Student: The target is a bacterial DUF1893 domain-containing protein, with a valine on one of its strands that several nanobody side chains gather around. Here are the sequences.

Target: MKEWQEKIDDLQQAGLTLQVEKAGRVIFASAEPMLKPLLLCLQRRRSDMAGATVIDKIVGRAAAYLCVEGKVAEVITPLASHGAQEVLQQAGIPLQAQRVVAQIMNRDNTGPCPMEQLAGQARSAEEFYQALSARIAVKQAQE

Starting nanobody: DVQLQASGGGSVQAGGSLRLSCVASQNIMSDGLVGWYRQVPGSQRERVALILEDTIIYAGSVEGRFTISRDNAKNSIYLQMNNLKPEDSAVYYCRAKYGRSYWGQGTQVTVSS

Here is the predicted structure of the unmutated complex.
């Protein structure tokens, strides 16, 4: 079995959605859904994230942009989208995926995930990160 | 050569409490992804609780009833299990991921109605 497939099995056995590793150590882990884990890792552990291996349950275009912004060394996932492949290839970041699908769908399977729609409008990882950060700032100001 | 020794299992009535301990033979509990898993015969191991630095992650079925803790000076982690239910009956394994993964041999917890 290839080493990256063992990392997927480990993520699933631990019931995690994200595990970030660097120099043989786990530096971040989460069981929370969607983009929140990657975003929090980027906001709180940016220097550690650079050069790290990201093992994530689902990698669409949005997750790929956050990985590019974090300057990760590689991405490993059981499920990636075509958009994730495109973003990571353009950034020179290796992607290992068990399955690749055209698009990451919302929970109801009625259309693309909202964050995939936002990511589809961005022209770069930096543009996506700024757009996502602005959405979060507006949401936090309403509270 | 790293060894994990789990202990503290036993039989209790529903509503009771147990405290599990896991001791590592080397200093790997402070910097690793460490925690407890459980397994019922015929099923896959499932996460009960994990700790990484200040982050603690519980299985939803045990949150509020179980508390994981770490004592770095003793190379140990603990699982305080309160308000035990029959569905908590399982073999409990400790695990430390520090580069490689290390597993304890397990300790049986049996909760009777």
């Amino acid at each position: 079995m290839k080493e990256w497939q063992e990392k997927i099995d480990d993520l699933q056995q631990a019931g995690l959605t994200l595990q970030v590793e660097k120099a043989g150590r786990v530096i971040f882990a989460s069981a929370e859904p969607m983009l929140k884990p990657l975003l929090l890792c980027l906001q709180r552990r940016r220097s550690d994230m650079a050069g790290a291996t990201v093992i994530d349950k689902i990698v669409g275009r949005a997750a790929a942009y956050l990985c590019v912004e974090g300057k990760v060394a590689e991405v490993i996932t059981p499920l990636a989208s075509h958009g994730a492949q495109e973003v990571l290839q353009q950034a020179g970041i290796p992607l290992q995926a068990q399955r690749v699908v055209a698009q990451i769908m919302n929970r109801d399977n009625t259309g693309p995930c909202p964050m995939e729609q936002l990511a589809g409008q961005a022209r770069s990882a930096e543009e996506f990160y700024q757009a996502l950060s602005a959405r979060i700032a507006v949401k936090q100001a309403q509270e | 050569d790293v060894q994990l020794q789990a202990s503290g299992g036993g039989s209790v009535q529903a509503g009771g409490s147990l405290r599990l301990s896991c001791v590592a033979s080397q200093n790997i509990m402070s910097d690793g992804l460490v925690g407890w898993y459980r397994q019922v015969p015929g099923s896959q191991r499932e996460r009960v609780a994990l700790i990484l630095e200040d982050t603690i992650i519980y299985a939803g079925s045990v949150e509020g009833r179980f508390t994981i803790s770490r004592d770095n000076a003793k190379n140990s982690i603990y699982l305080q299990m309160n308000n035990l239910k029959p569905e908590d009956s399982a073999v409990y394994y400790c695990r430390a991921k520090y580069g490689r993964s290390y597993w304890g041999q397990g300790t049986q917890v049996t909760v009777s109605s």

How does the nanobody meet that valine?

Tutor: It is the target's V26, touched by the binder's L33, L52 and K97. Elsewhere, the binder's R95 and K97 form salt bridges with the target's D10, K97 also with E21, and the binder's E53 with the target's R45. Numbering is sequential along each chain, not an antibody scheme. All structures and binding effects here are computed predictions, not laboratory measurements.

Student: Each variant mutates the parent sequence, the best binder so far. Is combining L52→T, I57→F, R95→Q and Y98→L neutral for binding?

Tutor: No, it is predicted to be very detrimental, and the variant has no reliable placement. In the parent, L52 lies against the target's V26 and F28, I57 meets S30, R95 pairs with D10, and Y98 hydrogen-bonds to R25. Losing nonpolar surface and a charge could both hurt, but the blame cannot be divided.

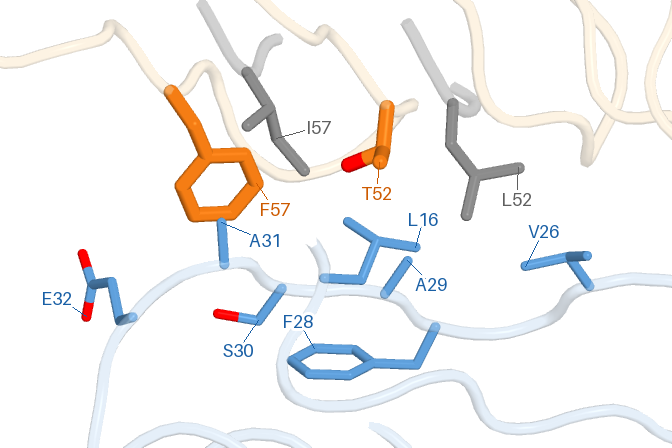
I57→F and L52→T near the target's V26, F28 and S30, with old side chains gray, new ones orange and target residues blue. Each close-up shows one of several predicted models, with close polar atoms joined by dashes; a bond that most other predictions lack is treated as absent in the text.

Student: How does L33→F change affinity?

Tutor: It probably lowers it sharply. This CDR1 leucine rests on the target's V26, and with phenylalanine no dependable complex emerges. Both are hydrophobic, so I infer that the rigid, larger ring does not fit.

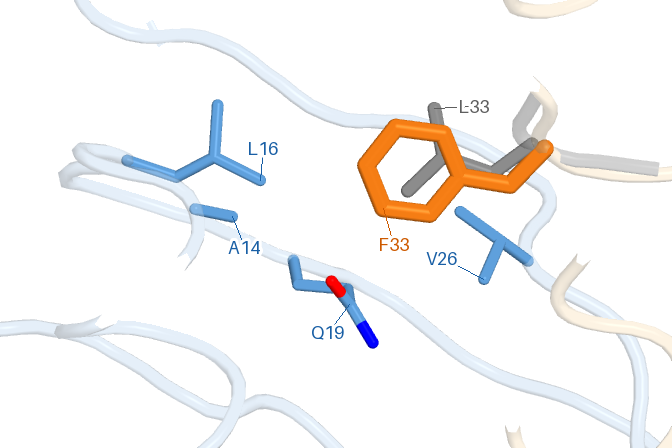
L33→F near the target's L16, Q19 and V26.

Student: What verdict would you give G32→A, G99→R and S101→V?

Tutor: Favourable; predicted binding goes up, and this becomes the parent sequence. Position 32 makes no lasting contact either way. In CDR3, R99 trades glycine's backbone hydrogen bond with the target's G24 for a faint touch, and V101 grazes D10. The binder's D31 gains a salt bridge with the target's R25, and L33 reaches A29. In the framework, Y37 takes over from R47 in bonding to the target's A14 backbone, but leaves Q13. No single mutation can claim the gain.

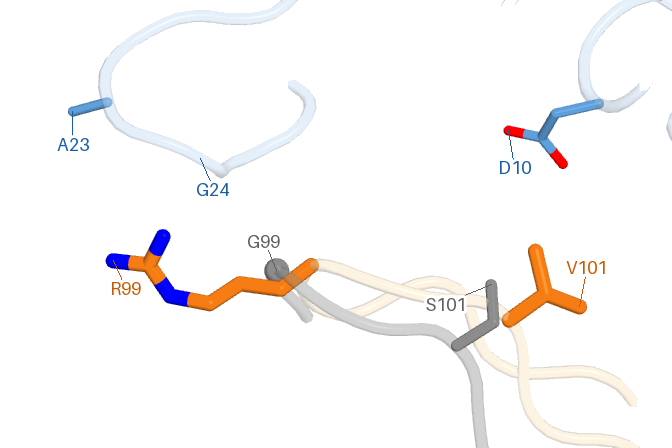
G99→R and S101→V beside the target's D10, A23 and G24.

Student: How would you characterise T55→D?

Tutor: Improved binding is predicted, so it carries forward. The CDR2 threonine only brushes the target's A29, whereas aspartate forms a salt bridge with R44. With the binder's E53 already facing R45, an acidic loop plausibly complements these neighbouring arginines.

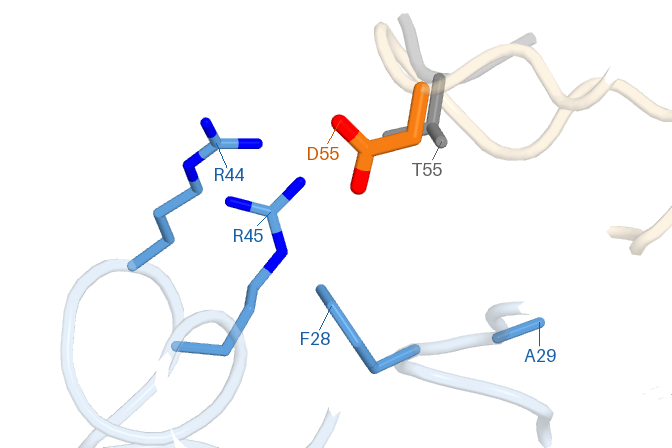
T55→D near the target's A29, R44 and R45.

Student: Is D31→K enhancing, neutral or detrimental?

Tutor: Neutral in the prediction, so the parent stays. The salt bridge from CDR1 to the target's R25 gives way to a glancing contact. Since even reversing the charge is tolerated, that bridge seems to contribute little.

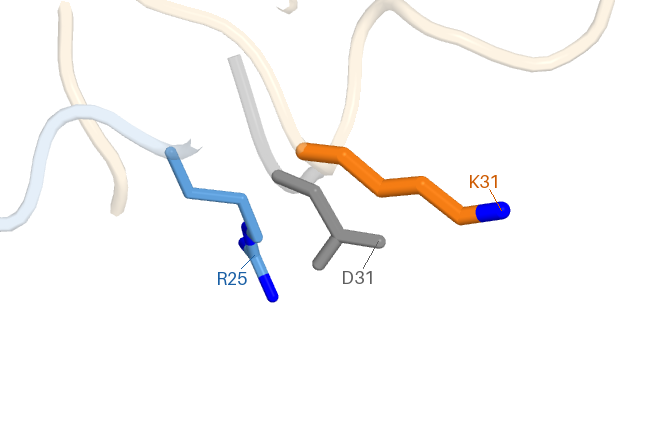
D31→K beside the target's R25.

Student: Up, down or flat after D31→K, K97→Y and R99→G?

Tutor: Down, as modelled. K31 lies against the target's similarly charged R25, and G99 recovers the backbone bond to G24. Y97 still touches V26 and hydrogen-bonds to E21, but cannot keep lysine's salt bridge with D10. The binder's R95 and D55 lose their bridges too. D31→K is neutral alone, so suspicion falls on the CDR3 mutations.

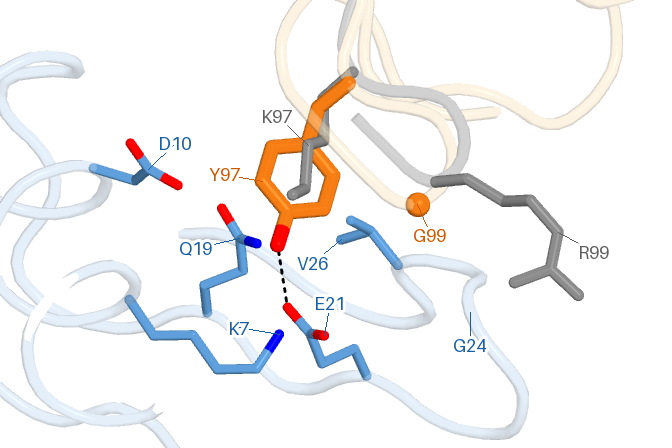
K97→Y and R99→G near the target's D10, E21, G24 and V26.

Student: Is V34→A a neutral change?

Tutor: Yes, it is predicted to be neutral, and the parent is kept. Neither side chain at this CDR1 position engages the target consistently. The binder's K97 picks up the target's Q19, without evident benefit.

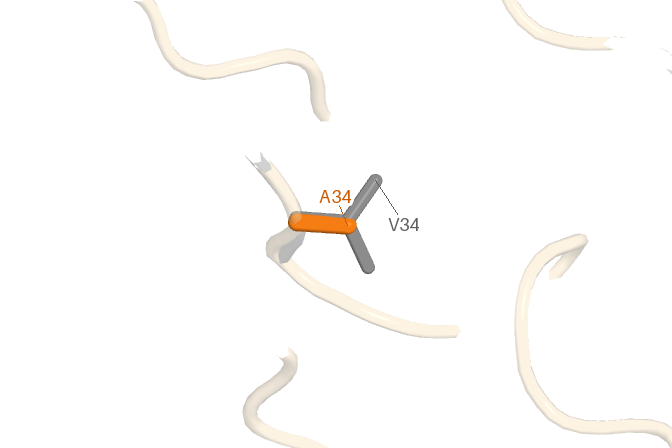
V34→A, with no target residue close enough to draw.

Student: What does L52→I do to affinity?

Tutor: It probably lowers it. In CDR2, leucine spans the target's V26, I27 and F28, while isoleucine holds only V26. The binder's E53 also loses its bridge to R45. Isoleucine branches nearer the backbone, which may prevent it from lying along this strand.

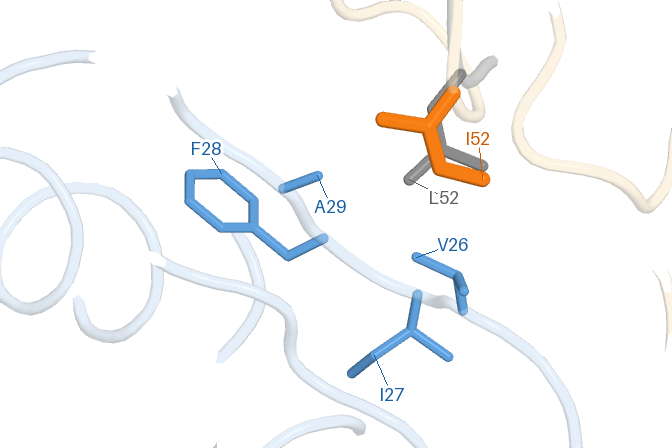
L52→I against the target's V26, I27 and F28.

Student: What is the verdict on L50→K, E53→Q, D55→Y and R99→L?

Tutor: Strongly unfavourable; predicted binding falls and the docking becomes uncertain. The variant puts a charge where L50 meets the target's hydrophobic L16, and removes the acids paired with R44 and R45. Either could be costly. R99 has only a marginal contact with G24 to lose.

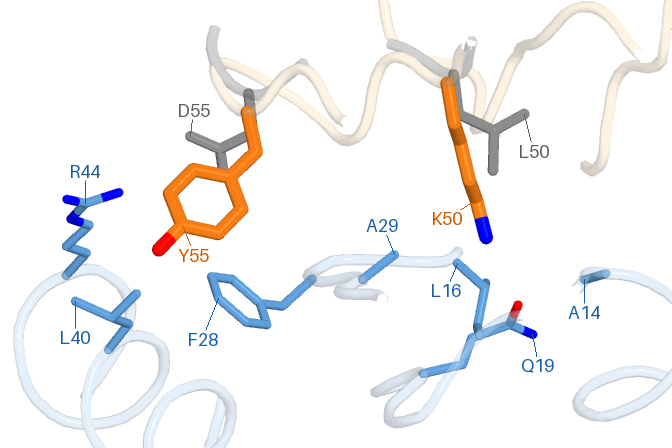
D55→Y and L50→K, laid onto the parent's pose, near the target's L16 and R44.

Student: Characterise the outcome of I56→L.

Tutor: Binding is predicted to be about unchanged, so the parent stands. Although it lies between contacting CDR2 residues, position 56 has no persistent contact with either side chain.

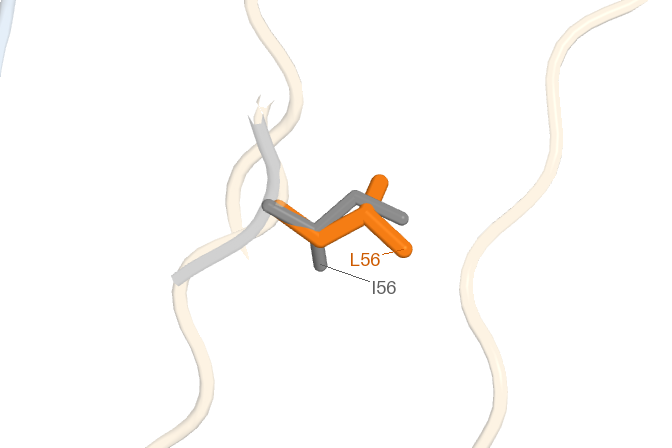
I56→L, with no target residue near enough to show.

Student: How would you classify L52→M?

Tutor: Detrimental, by prediction. Methionine reaches the target's V26, I27 and F28 just as leucine does, so the contacts do not explain the drop. Taken with isoleucine, it suggests that leucine's particular shape matters beyond being hydrophobic.

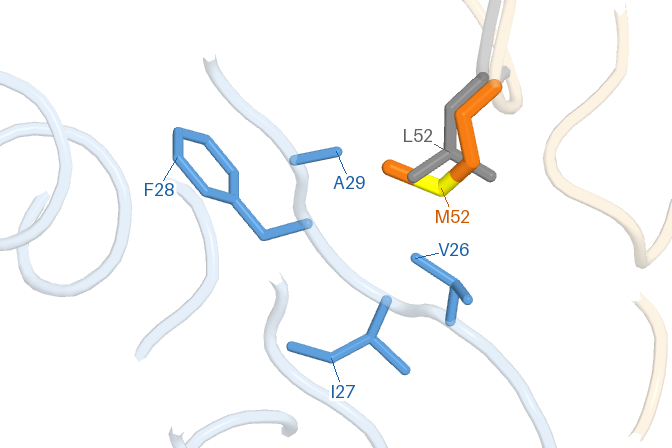
L52→M against the target's V26, I27 and F28.

Student: Which way does binding go with D31→K, V34→A, I56→L and R99→H?

Tutor: Up in the prediction, giving a new parent sequence. Where R99 skims the target's G24, H99 settles against it, restores the backbone-to-backbone hydrogen bond and bonds further to its backbone. K31 gives up the salt bridge but lies against the target's R25, while A34 and L56 remain out of contact. Those three are each neutral alone, making histidine the likeliest contributor, though no variant isolates it.

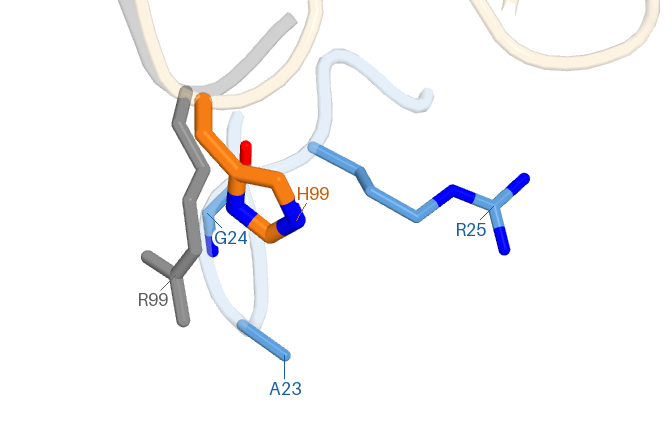
R99→H beside the target's A23, G24 and R25.

Student: Are L52→M, D55→Y and K97→R neutral together?

Tutor: No, a large loss is predicted. M52 lets go of the target's F28, and Y55 exchanges the R44 salt bridge for contact with A29. R97 keeps its bridge to E21 but loses D10 and approaches the target's positive K7. The binder's H99 also loses its backbone-to-backbone bond with G24. Methionine already hurts alone, and the lost charge pairs may add to that.

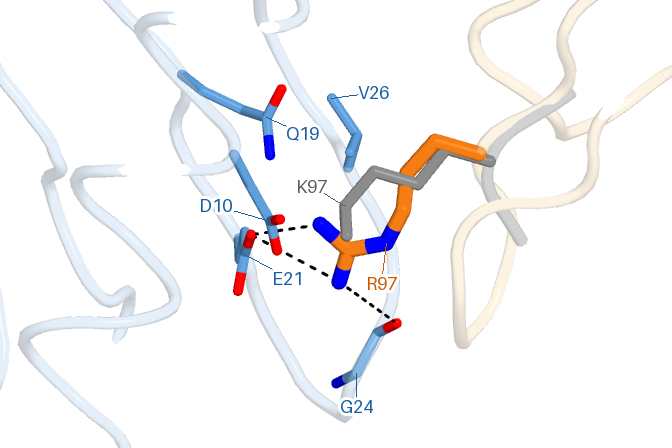
K97→R near the target's D10, E21, G24 and V26.

Student: How does K31→Y affect affinity?

Tutor: It probably leaves it about unchanged, and lysine stays. Tyrosine also lies against the target's R25, without the like charge. The binder's D55 loses its R44 bridge, which might offset any benefit, but position 31 appears tolerant.

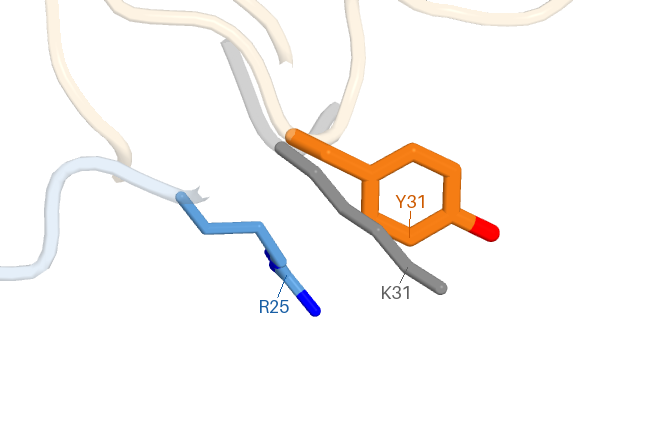
K31→Y beside the target's R25.

Student: Your verdict on D55→E, R95→W and V101→Q?

Tutor: Very unfavourable; computed binding drops steeply. E55 preserves the bridge to the target's R44, and Q101 turns a faint contact into hydrogen bonds with D10 and Q13. W95, however, touches the target's A14 and gives up arginine's salt bridge with D10. That CDR3 mutation is my main suspect, although it is not tested alone.

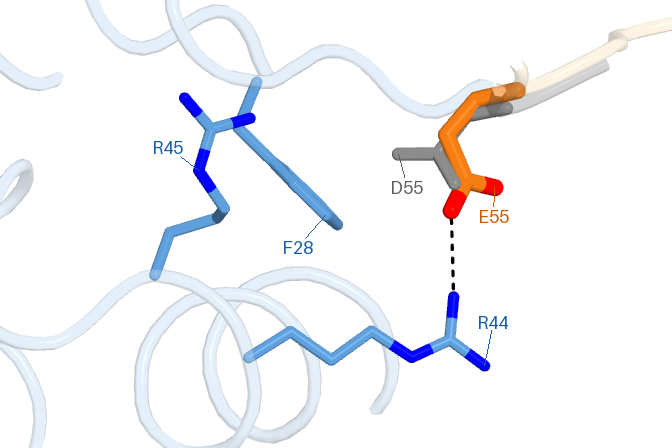
D55→E near the target's F28, R44 and R45.

Student: Characterise binding with L50→K, D55→E, K97→L and Y98→Q.

Tutor: It is predicted to be severely impaired, with no trustworthy binding arrangement. Leucine cannot replace K97's salt bridges to the target's D10 and E21, lysine again faces the hydrophobic L16, and Y98's ring is taken from R25. E55 at least retains the charge. The individual costs are unknown.

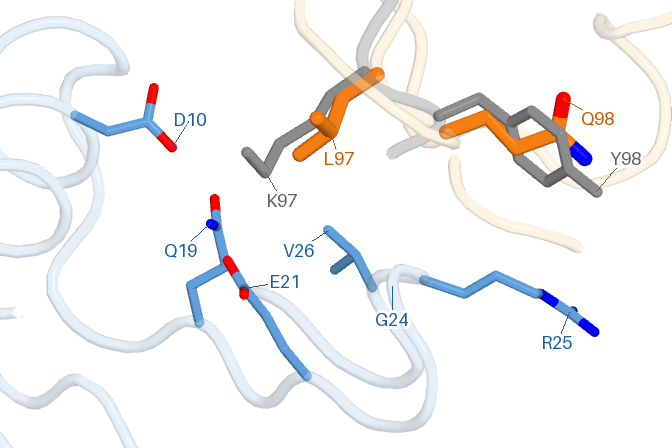
K97→L and Y98→Q, laid onto the parent's pose, near the target's D10, E21 and R25.

Student: Would you class I57→F as enhancing, neutral or detrimental?

Tutor: Detrimental, as computed. This CDR2 isoleucine touches the target's A29 and S30, and phenylalanine adds L16. But the binder's L33 loses A29, L52 loses I27, and framework contacts around the target's A14 rearrange. The larger ring may gain its contact by displacing its neighbours.

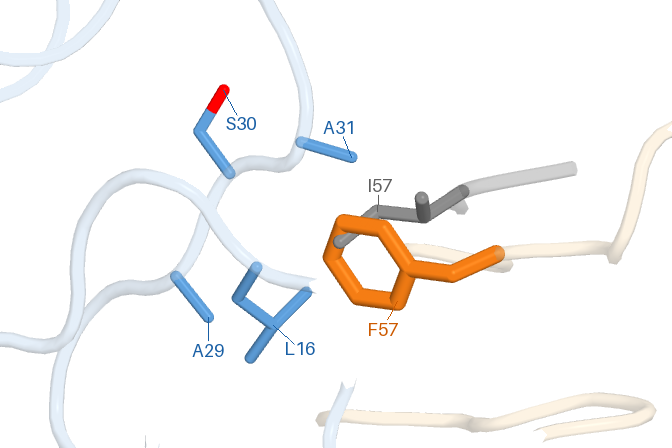
I57→F near the target's L16, A29 and S30.

Student: Up, down or flat for L50→F, L52→F, I57→Y and Y98→L?

Tutor: Far down, in the model. F50 extends from the target's L16 to A29, S30 and A31, F52 keeps leucine's partners, and Y57 hydrogen-bonds to S30. Yet L98 scarcely reaches the target's R25, which tyrosine lies against, the binder's L33 leaves V26, and H99 loses its backbone-to-backbone bond with G24. The bulky CDR2 rings may push the other loops out of position.

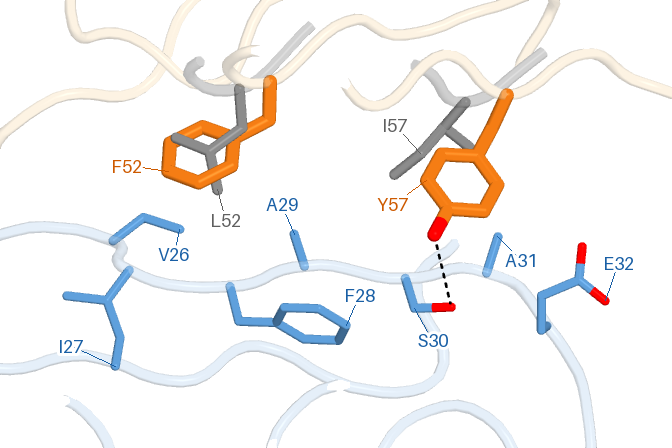
L52→F and I57→Y along the target's V26, I27, F28 and S30.

Student: Which design comes out best overall?

Tutor: The one carrying D31→K, G32→A, V34→A, T55→D, I56→L, G99→H and S101→V. It is predicted to bind far better than the start, with a confidently modelled interface.

Final nanobody: DVQLQASGGGSVQAGGSLRLSCVASQNIMSKALAGWYRQVPGSQRERVALILEDDLIYAGSVEGRFTISRDNAKNSIYLQMNNLKPEDSAVYYCRAKYHRVYWGQGTQVTVSS

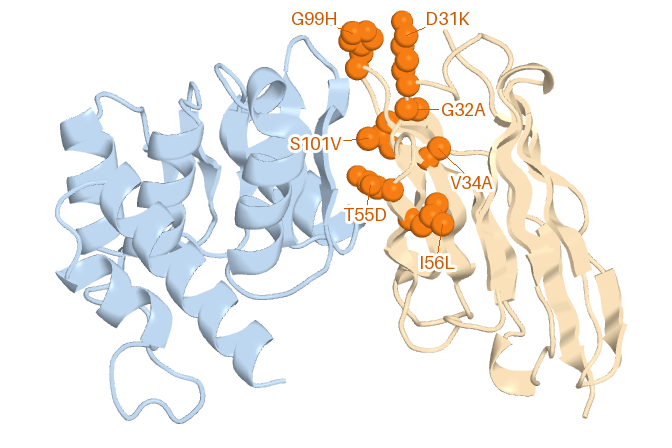
The whole final complex, target pale blue and binder pale orange, with side chains that differ from the start as orange spheres.

Student: So what does this target want from a binder?

Tutor: The predictions favour medium-sized aliphatic side chains over the target's L16 and V26 to S30: the binder's L33, L50, L52 and I57. Single mutations support this at 33, 52 and 57, while the evidence for 50 comes only from combinations.

They also favour complementary charges around that patch, with the binder's E53 and D55 facing the target's R45 and R44, and R95 and K97 facing D10, with K97 also reaching E21. Of these, only D55 is tested alone. The binder's H99 appears to suit the target's G24 backbone, Y98 rests on R25, and framework residues Y37 and R47 bond to the backbone at A14 and G15. Binder positions 31, 34 and 56 tolerate the substitutions tried.

They argue against aromatic rings at 33 or 57, replacing L52 even with similar residues, and, less directly, placing a charge at 50 or removing the charges at 95 and 97. Extra contacts are not enough when they unsettle those already there.